Biochemist: The target is an LXG domain-containing protein from Eubacteriales: MIKKNLKEAIEAISKVTNLFYQNKTEEGYKELENTLIVLNNTTSAISDQAQNGDETIVDQVKLNEILMQAMKALEIGDTILFSDIFEYELKELFTEAINADIL

The starting nanobody, numbered sequentially along its chain, is: QVQLQESGGGLVQAGGSLRLSCAGSGRTDSIVLVAWFRQAPGKEREFVSSIAGLNGKKVYRDSVKGRFTIARDNAANAVYLQMNSLKPEDTAVYYCAAASRDYLGFYWGQGTQVTVSS

Structure prediction before any mutation:
């Protein structure tokens, strides 16, 4: 179920952002691999749901824009900006999707 | 797609030096980060160093600061890890990894063995 994937993604986001906010940069880069794997699984699940029908709970255009901005932050090594995008945009997008009732 | 190939590993005495290379091919213009990881037998893979794709900002694990230097050669599409003052605890398989804009996840090289004898 996609809600399980979203919850796992939220947990992974919080773990990596907490490390970067604490200036534990080494630990953050180690954790980033797991975070990206979990996000890859989650985005695949979202894409599969959209292809299969009318039950889409995550706005894929908004998701892609958020991810693009986060990757730009990594490209300049700004782990605080990366974490802000993950924490306040990506995590919020997933949280809103989980809290919405889909009929 | 990005392909990564490590080279430069080998056997060296404690206190010696090695230079690892990570050569990239394919869609290398999409790379946002290159990192070195290492894994000793029976241990989890650990972060060693990284270099940001655009501005070249460098990060090192504390235990290698001052001994290891990461550098990028844009003309060669390569990233290097200069390892000086090597210690037996640096013995591991060293992996090059890259994150790109096009794929959520790391691309990985095959690994290169570094063995530091006491």
């Amino acid at each position: 179920m996609i809600k399980k994937n979203l919850k796992e993604a939220i947990e992974a986001i919080s773990k990596v952002t907490n490390l970067f906010y604490q200036n534990k940069t080494e630990e953050g880069y180690k954790e980033l691999e797991n975070t990206l794997i979990v996000l890859n699984n989650t985005t695949s699940a979202i894409s599969d749901q959209a292809q299969n029908g009318d039950e889409t709970i995550v706005d894929q255009v908004k998701l892609n824009e958020i991810l693009m901005q986060a990757m730009k932050a990594l490209e300049i090594g700004d782990t605080i900006l990366f974490s802000d995008i993950f924490e306040y945009e990506l995590k919020e997008l997933f949280t809103e999707a989980i809290n919405a009732d889909i009929l | 797609q990005v392909q990564l190939q490590e080279s430069g590993g080998g056997l060296v005495q404690a206190g010696g030096s090695l230079r690892l290379s990570c050569a990239g091919s394919g869609r290398t213009d999409s790379i946002v980060l290159v990192a070195w990881f290492r894994q000793a037998p029976g241990k989890e893979r650990e972060f060693v160093s990284s270099i940001a794709g655009l501005n070249g900002k460098k990060v090192y694990r504390d235990s290698v600061k001052g001994r290891f230097t990461i550098a990028r050669d844009n003309a060669a599409n390569a990233v290097y890890l200069q390892m000086n003052s090597l210690k037996p605890e640096d013995t591991a398989v060293y992996y090059c990894a890259a994150a790109s804009r096009d794929y959520l996840g790391f691309y990985w090289g095959q690994g290169t063995q570094v063995t530091v004898s006491s």

Structural biologist: All the structures and binding outcomes here are computed, not measured.

Biochemist: Is glycine 105 to phenylalanine in the binder's CDR3 good or bad for binding?

Structural biologist: Very bad, by prediction. Gly105 only grazes target Leu36, and the mutant has no reliable bound structure. There may be no room for a ring.

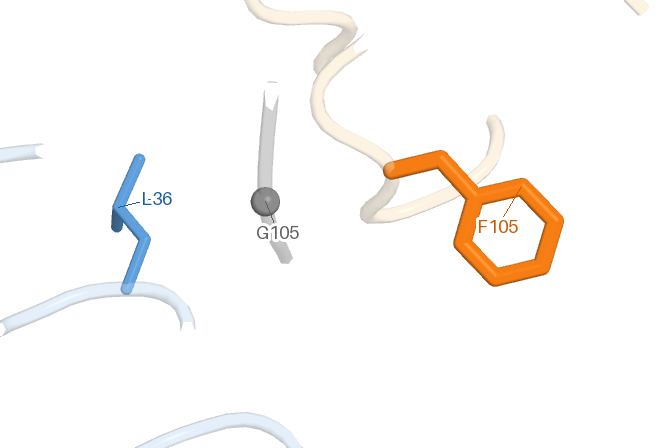
Glycine 105 to phenylalanine near target Leu36, with old side chains gray, new ones orange and target residues blue. The close-ups each come from a single predicted structure, whose polar contacts are dashed; the description keeps to bonds found in a majority of the models.

Biochemist: Is binding worse than the running best's after serine 50 to aspartate, alanine 52 to proline and leucine 54 to valine?

Structural biologist: Yes, predicted binding is far worse. In CDR2, Ser50 brushes target Tyr29, Ala52 rests on Ile76, and Leu54 lies against Glu75 and Ile76. The mutant cannot be placed confidently, and no single substitution can be blamed.

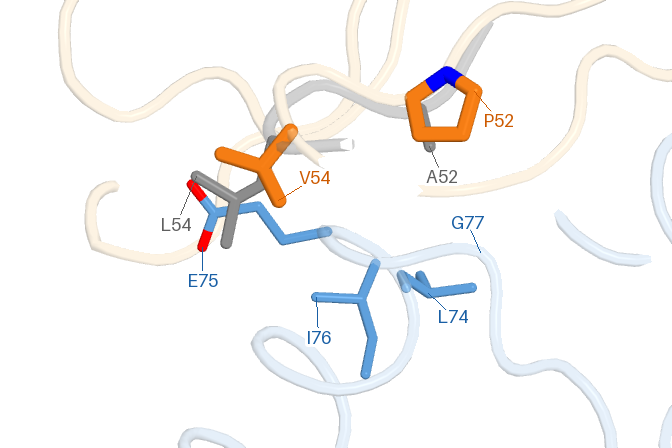
Leucine 54 to valine and alanine 52 to proline, near target Glu75 and Ile76.

Biochemist: Does the mutant with leucine 54 to lysine, tyrosine 103 to leucine and phenylalanine 106 to aspartate lose affinity?

Structural biologist: Yes, much of its predicted affinity, and its pose is uncertain. In CDR3, Tyr103 skims target Asn40, while Phe106 covers Leu32, Glu33 and Leu36. Aspartate probably suits neither those leucines nor the acidic glutamate.

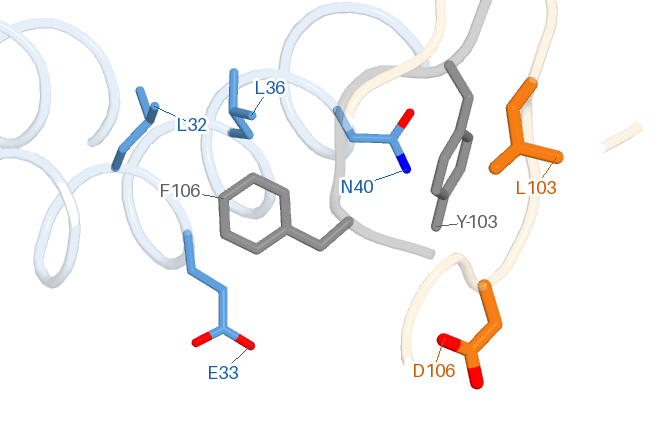
Phenylalanine 106 to aspartate and tyrosine 103 to leucine, near target Leu32, Glu33, Leu36 and Asn40.

Biochemist: Could isoleucine 31 to arginine, leucine 54 to asparagine and phenylalanine 106 to isoleucine tighten the hold?

Structural biologist: No, the modelled hold is far looser, with no dependable pose. Ile31 in CDR1 hardly reaches target Glu75. Arginine could pair with that acid, but the mutant also alters two established hydrophobic contacts.

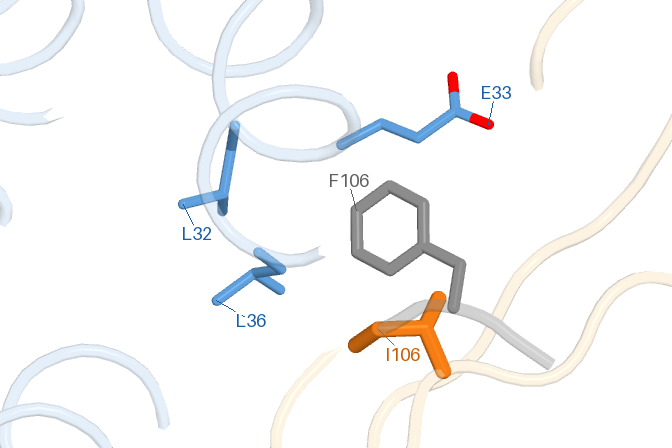
Phenylalanine 106 to isoleucine, near target Leu32, Glu33 and Leu36.

Biochemist: Does it bind better with serine 50 to aspartate, leucine 104 to valine and phenylalanine 106 to isoleucine?

Structural biologist: No, far worse in the prediction, which settles on no clear complex. Binder Leu104 sits against target Leu39 and Asn40. Smaller, branched side chains at 104 and 106 may fall short of that helix, though Asp50 could contribute too.

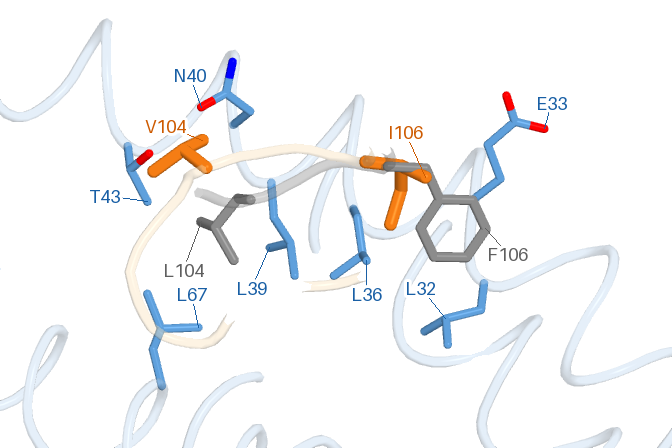
Leucine 104 to valine and phenylalanine 106 to isoleucine, near target Leu32, Leu36, Leu39 and Asn40.

Biochemist: Should phenylalanine 106 to lysine go into affinity maturation?

Structural biologist: No, it severely undermines predicted binding and leaves the pose unresolved. Lysine could complement target Glu33, so this lone substitution suggests that covering Leu32 and Leu36 matters more than matching charge.

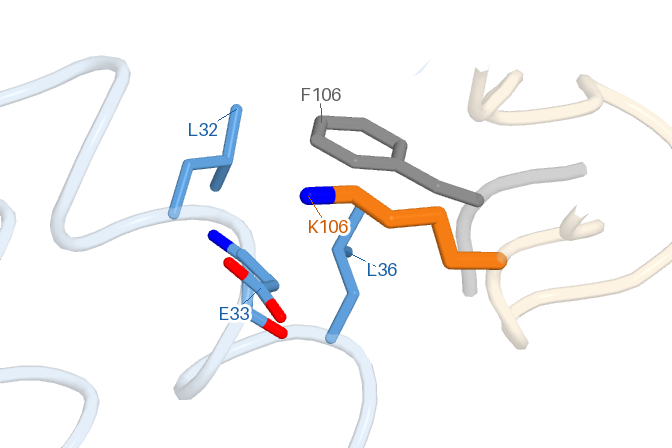
Phenylalanine 106 to lysine, near target Leu32, Glu33 and Leu36.

Biochemist: Good or bad: glycine 53 to glutamate, alanine 99 to tyrosine and leucine 104 to serine?

Structural biologist: Very bad, as modelled, with no trustworthy pose. Gly53 lightly touches target Glu75, and Ala99 in CDR3 just reaches Met71. Charge repulsion at 53, crowding at 99 or lost packing at 104 could each be responsible.

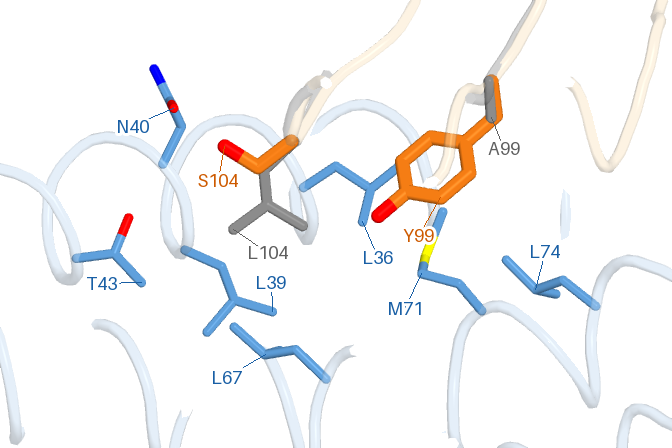
Leucine 104 to serine and alanine 99 to tyrosine, near target Leu39, Asn40 and Met71.

Biochemist: Is it a worse binder after valine 32 to asparagine, leucine 104 to histidine and glycine 105 to leucine?

Structural biologist: Yes, it is predicted to be much worse, and its placement is unclear. Val32 in CDR1 leans on target Glu75. Two hydrophobic contacts turn polar while 105 gains bulk, so the causes are entangled.

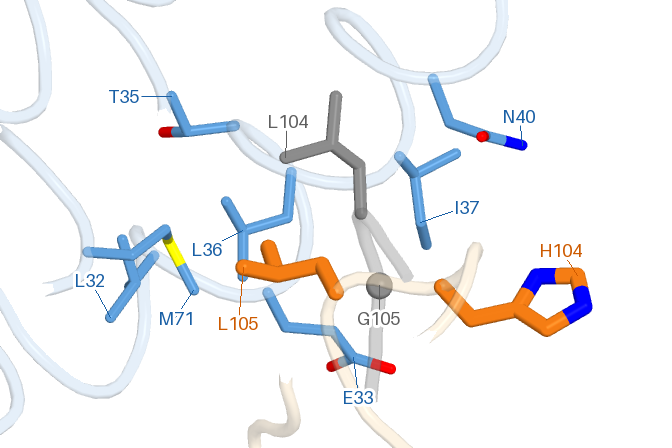
Leucine 104 to histidine and glycine 105 to leucine, near target Leu36, Ile37 and Asn40.

Biochemist: Does the glycine 105 to isoleucine mutant lose affinity?

Structural biologist: Yes, the computed loss is large, and no convincing complex emerges. Like phenylalanine, isoleucine may crowd target Leu36, or the loop may need glycine's backbone freedom.

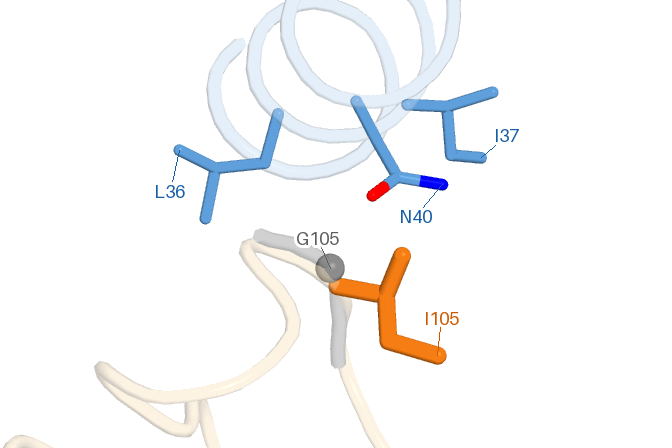
Glycine 105 to isoleucine, near target Leu36, Ile37 and Asn40.

Biochemist: Could serine 50 to arginine give a tighter hold?

Structural biologist: No, a much looser one is expected, without a secure pose. Serine's faint contact with target Tyr29 explains little, though a long, charged side chain may not fit there.

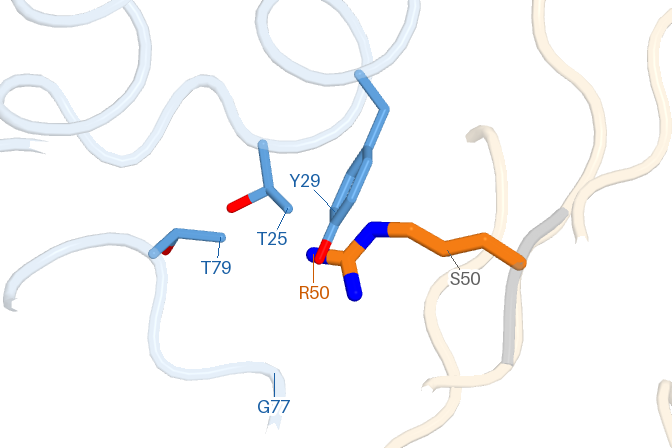
Serine 50 to arginine, near target Thr25 and Tyr29.

Biochemist: Is binding better with valine 32 to glutamate?

Structural biologist: No, predicted binding is far worse, and the docking is uncertain. Valine rests against target Glu75, so glutamate would presumably bring two negative charges together.

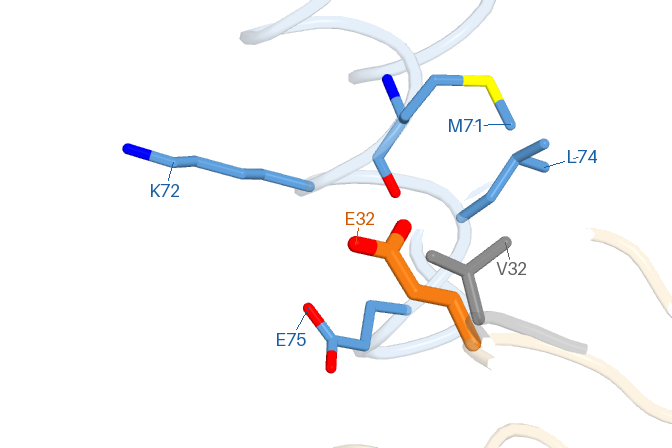
Valine 32 to glutamate, near target Met71 and Glu75.

Biochemist: Should we take forward leucine 33 to serine, leucine 54 to proline and phenylalanine 106 to glycine?

Structural biologist: No, they badly weaken modelled binding and yield no firm pose. Binder Leu33 contacts target Tyr29, and Leu54 makes a backbone hydrogen bond with Glu75. Proline cannot donate such a bond, and glycine removes the ring at 106.

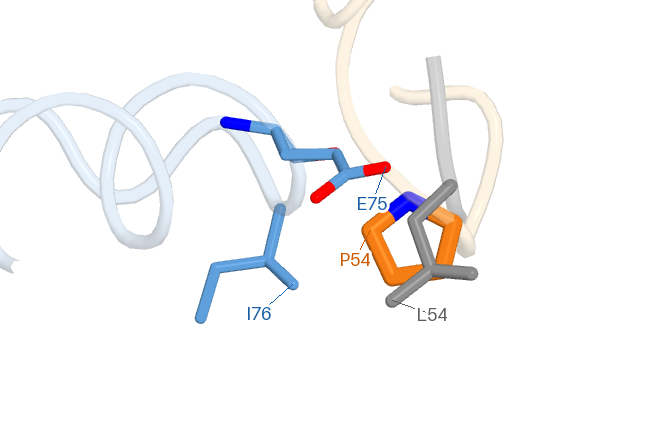
Leucine 54 to proline, near target Glu75 and Ile76.

Biochemist: Are valine 32 to isoleucine, leucine 54 to valine and lysine 57 to threonine good or bad?

Structural biologist: Very bad in the prediction, with the binder's position in doubt. The first two are conservative changes beside target Glu75. Lys57 hydrogen-bonds to the backbone of target Gly77, which threonine may be too short to reach.

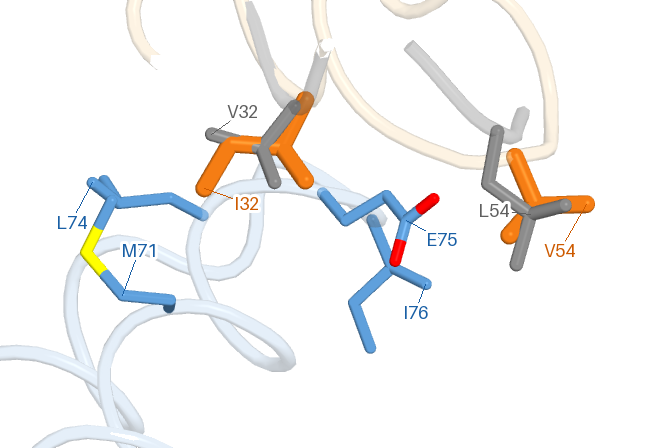
Valine 32 to isoleucine and leucine 54 to valine, near target Met71, Glu75 and Ile76.

Biochemist: Is binding worse than the running best's after alanine 99 to valine?

Structural biologist: No, it is predicted to be far better, and this mutant replaces the starting design as the running best. Alanine scarcely reaches target Met71, whereas valine nestles against both Met71 and Leu36, probably filling a small hydrophobic gap between two helices. Binder Phe37 also gains contact with target Lys30, while binder Val59 leaves Tyr29.

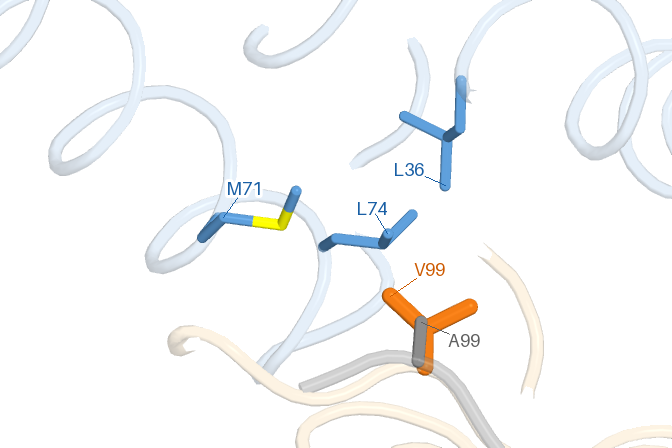
Alanine 99 to valine, near target Leu36, Met71 and Leu74.

Biochemist: On that background, does glycine 105 to leucine cost affinity?

Structural biologist: Yes, a great deal by prediction. Leucine reaches target Ile37 and Asn40, and binder Val32 and Val59 gain contacts. But Val99 loses target Met71 and Phe37 loses Lys30, suggesting that the added bulk shifts the binder out of its better fit.

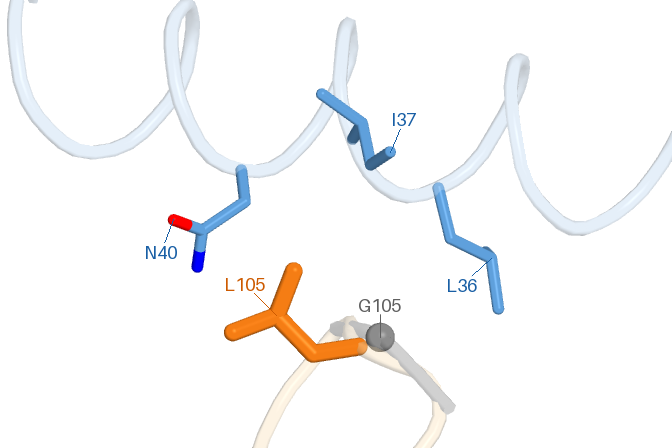
Glycine 105 to leucine, near target Leu36, Ile37 and Asn40.

Biochemist: Could leucine 33 to isoleucine, lysine 57 to arginine and leucine 104 to phenylalanine strengthen the hold?

Structural biologist: No, the computed hold is far weaker, with no credible pose. Binder Leu104 fits against target Leu39, Asn40 and Leu67, where a ring may be too large. The changes beside Tyr29 and Gly77 could also matter.

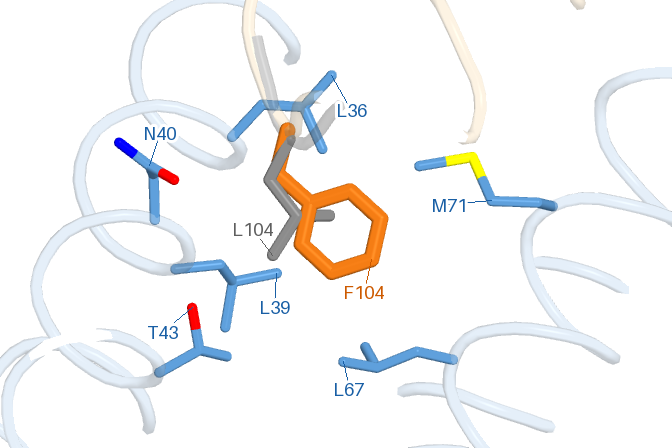
Leucine 104 to phenylalanine, near target Leu39, Asn40 and Leu67.

Biochemist: Does it bind better with leucine 33 to valine, glycine 53 to threonine and arginine 101 to tyrosine?

Structural biologist: Yes, predicted binding improves, making this the running best. In CDR3, Arg101's salt bridge with target Glu75 gives way to a tyrosine that hydrogen-bonds to Glu75 and lies across Met68, Met71 and Lys72. Binder Val32 also gains Met71. That wider packing may outweigh losing 33's contact with Tyr29 and 53's backbone bond to Glu75, although no substitution is tested alone.

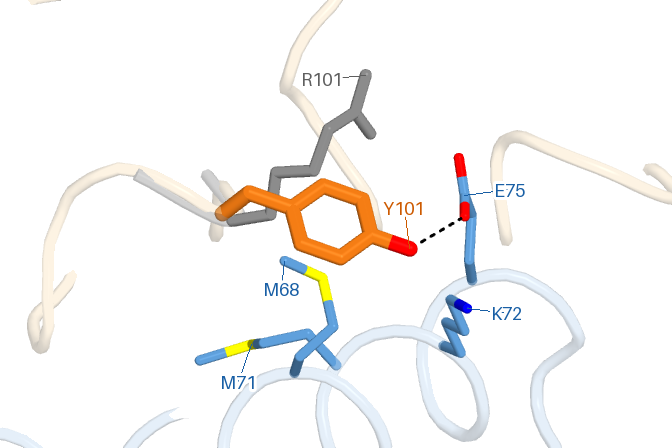
Arginine 101 to tyrosine, near target Met68, Met71, Lys72 and Glu75.

Biochemist: Should leucine 54 to valine, valine 59 to isoleucine and phenylalanine 106 to tyrosine go into maturation?

Structural biologist: No, they sharply reduce predicted binding. Val54 keeps leucine's contacts, and Ile59 in CDR2 adds target Tyr29 to Thr25. Tyr106 hydrogen-bonds to Tyr29's backbone but loses Leu36, possibly a poor trade, though the three effects cannot be separated.

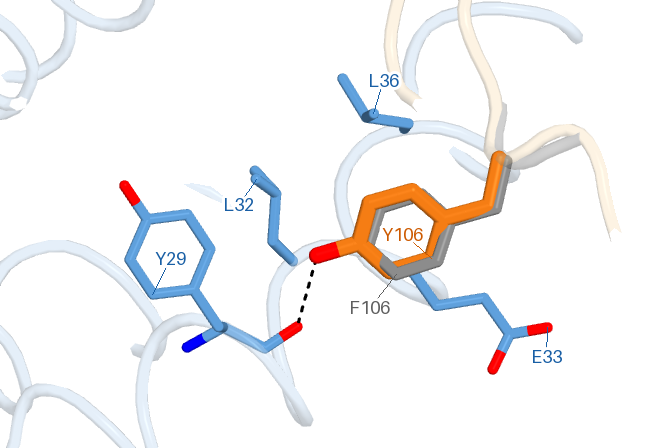
Phenylalanine 106 to tyrosine, near target Tyr29, Leu32, Glu33 and Leu36.

Biochemist: Which design is best overall?

Structural biologist: The one carrying alanine 99 to valine, leucine 33 to valine, glycine 53 to threonine and arginine 101 to tyrosine. It has a confident interface and is predicted to bind far better than the starting design: QVQLQESGGGLVQAGGSLRLSCAGSGRTDSIVVVAWFRQAPGKEREFVSSIATLNGKKVYRDSVKGRFTIARDNAANAVYLQMNSLKPEDTAVYYCAAVSYDYLGFYWGQGTQVTVSS

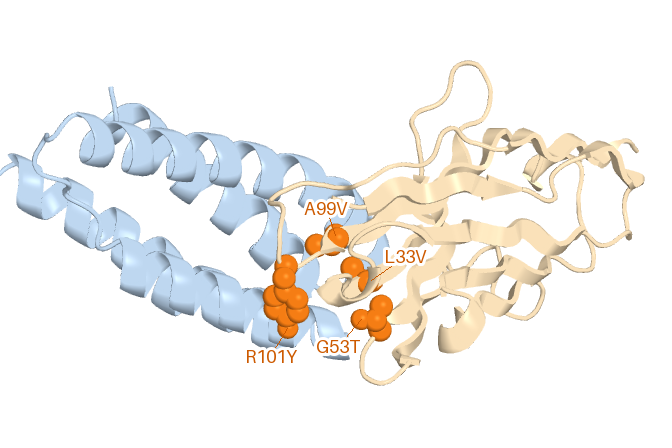
The final complex, with the target pale blue, the binder pale orange and the changed side chains as orange spheres.

Biochemist: What does this target want from a binder?

Structural biologist: The predictions favor closely fitted hydrophobic side chains in CDR3: valine at 99 against target Leu36 and Met71, leucine at 104 against Leu39, and phenylalanine at 106 over Leu32 and Leu36. Tyrosine at 101 appears to suit the surface from Met68 to Glu75.

They also favor keeping binder Val32 against target Met71 and Glu75, with Leu54, Asn55 and Lys57 hydrogen-bonding to the target backbone from Glu75 to Gly77. In the framework, Phe47 rests on target Tyr29 and Trp108 on Glu33, while Glu44 and Arg61 form salt bridges with Lys30 and Glu26.

They disfavor bulk in place of Gly105, arginine at 50, an acid at 32, and lysine at 106 even beside a target glutamate. Extra contacts seem to help only when the existing packing on Leu36 and Met71 survives.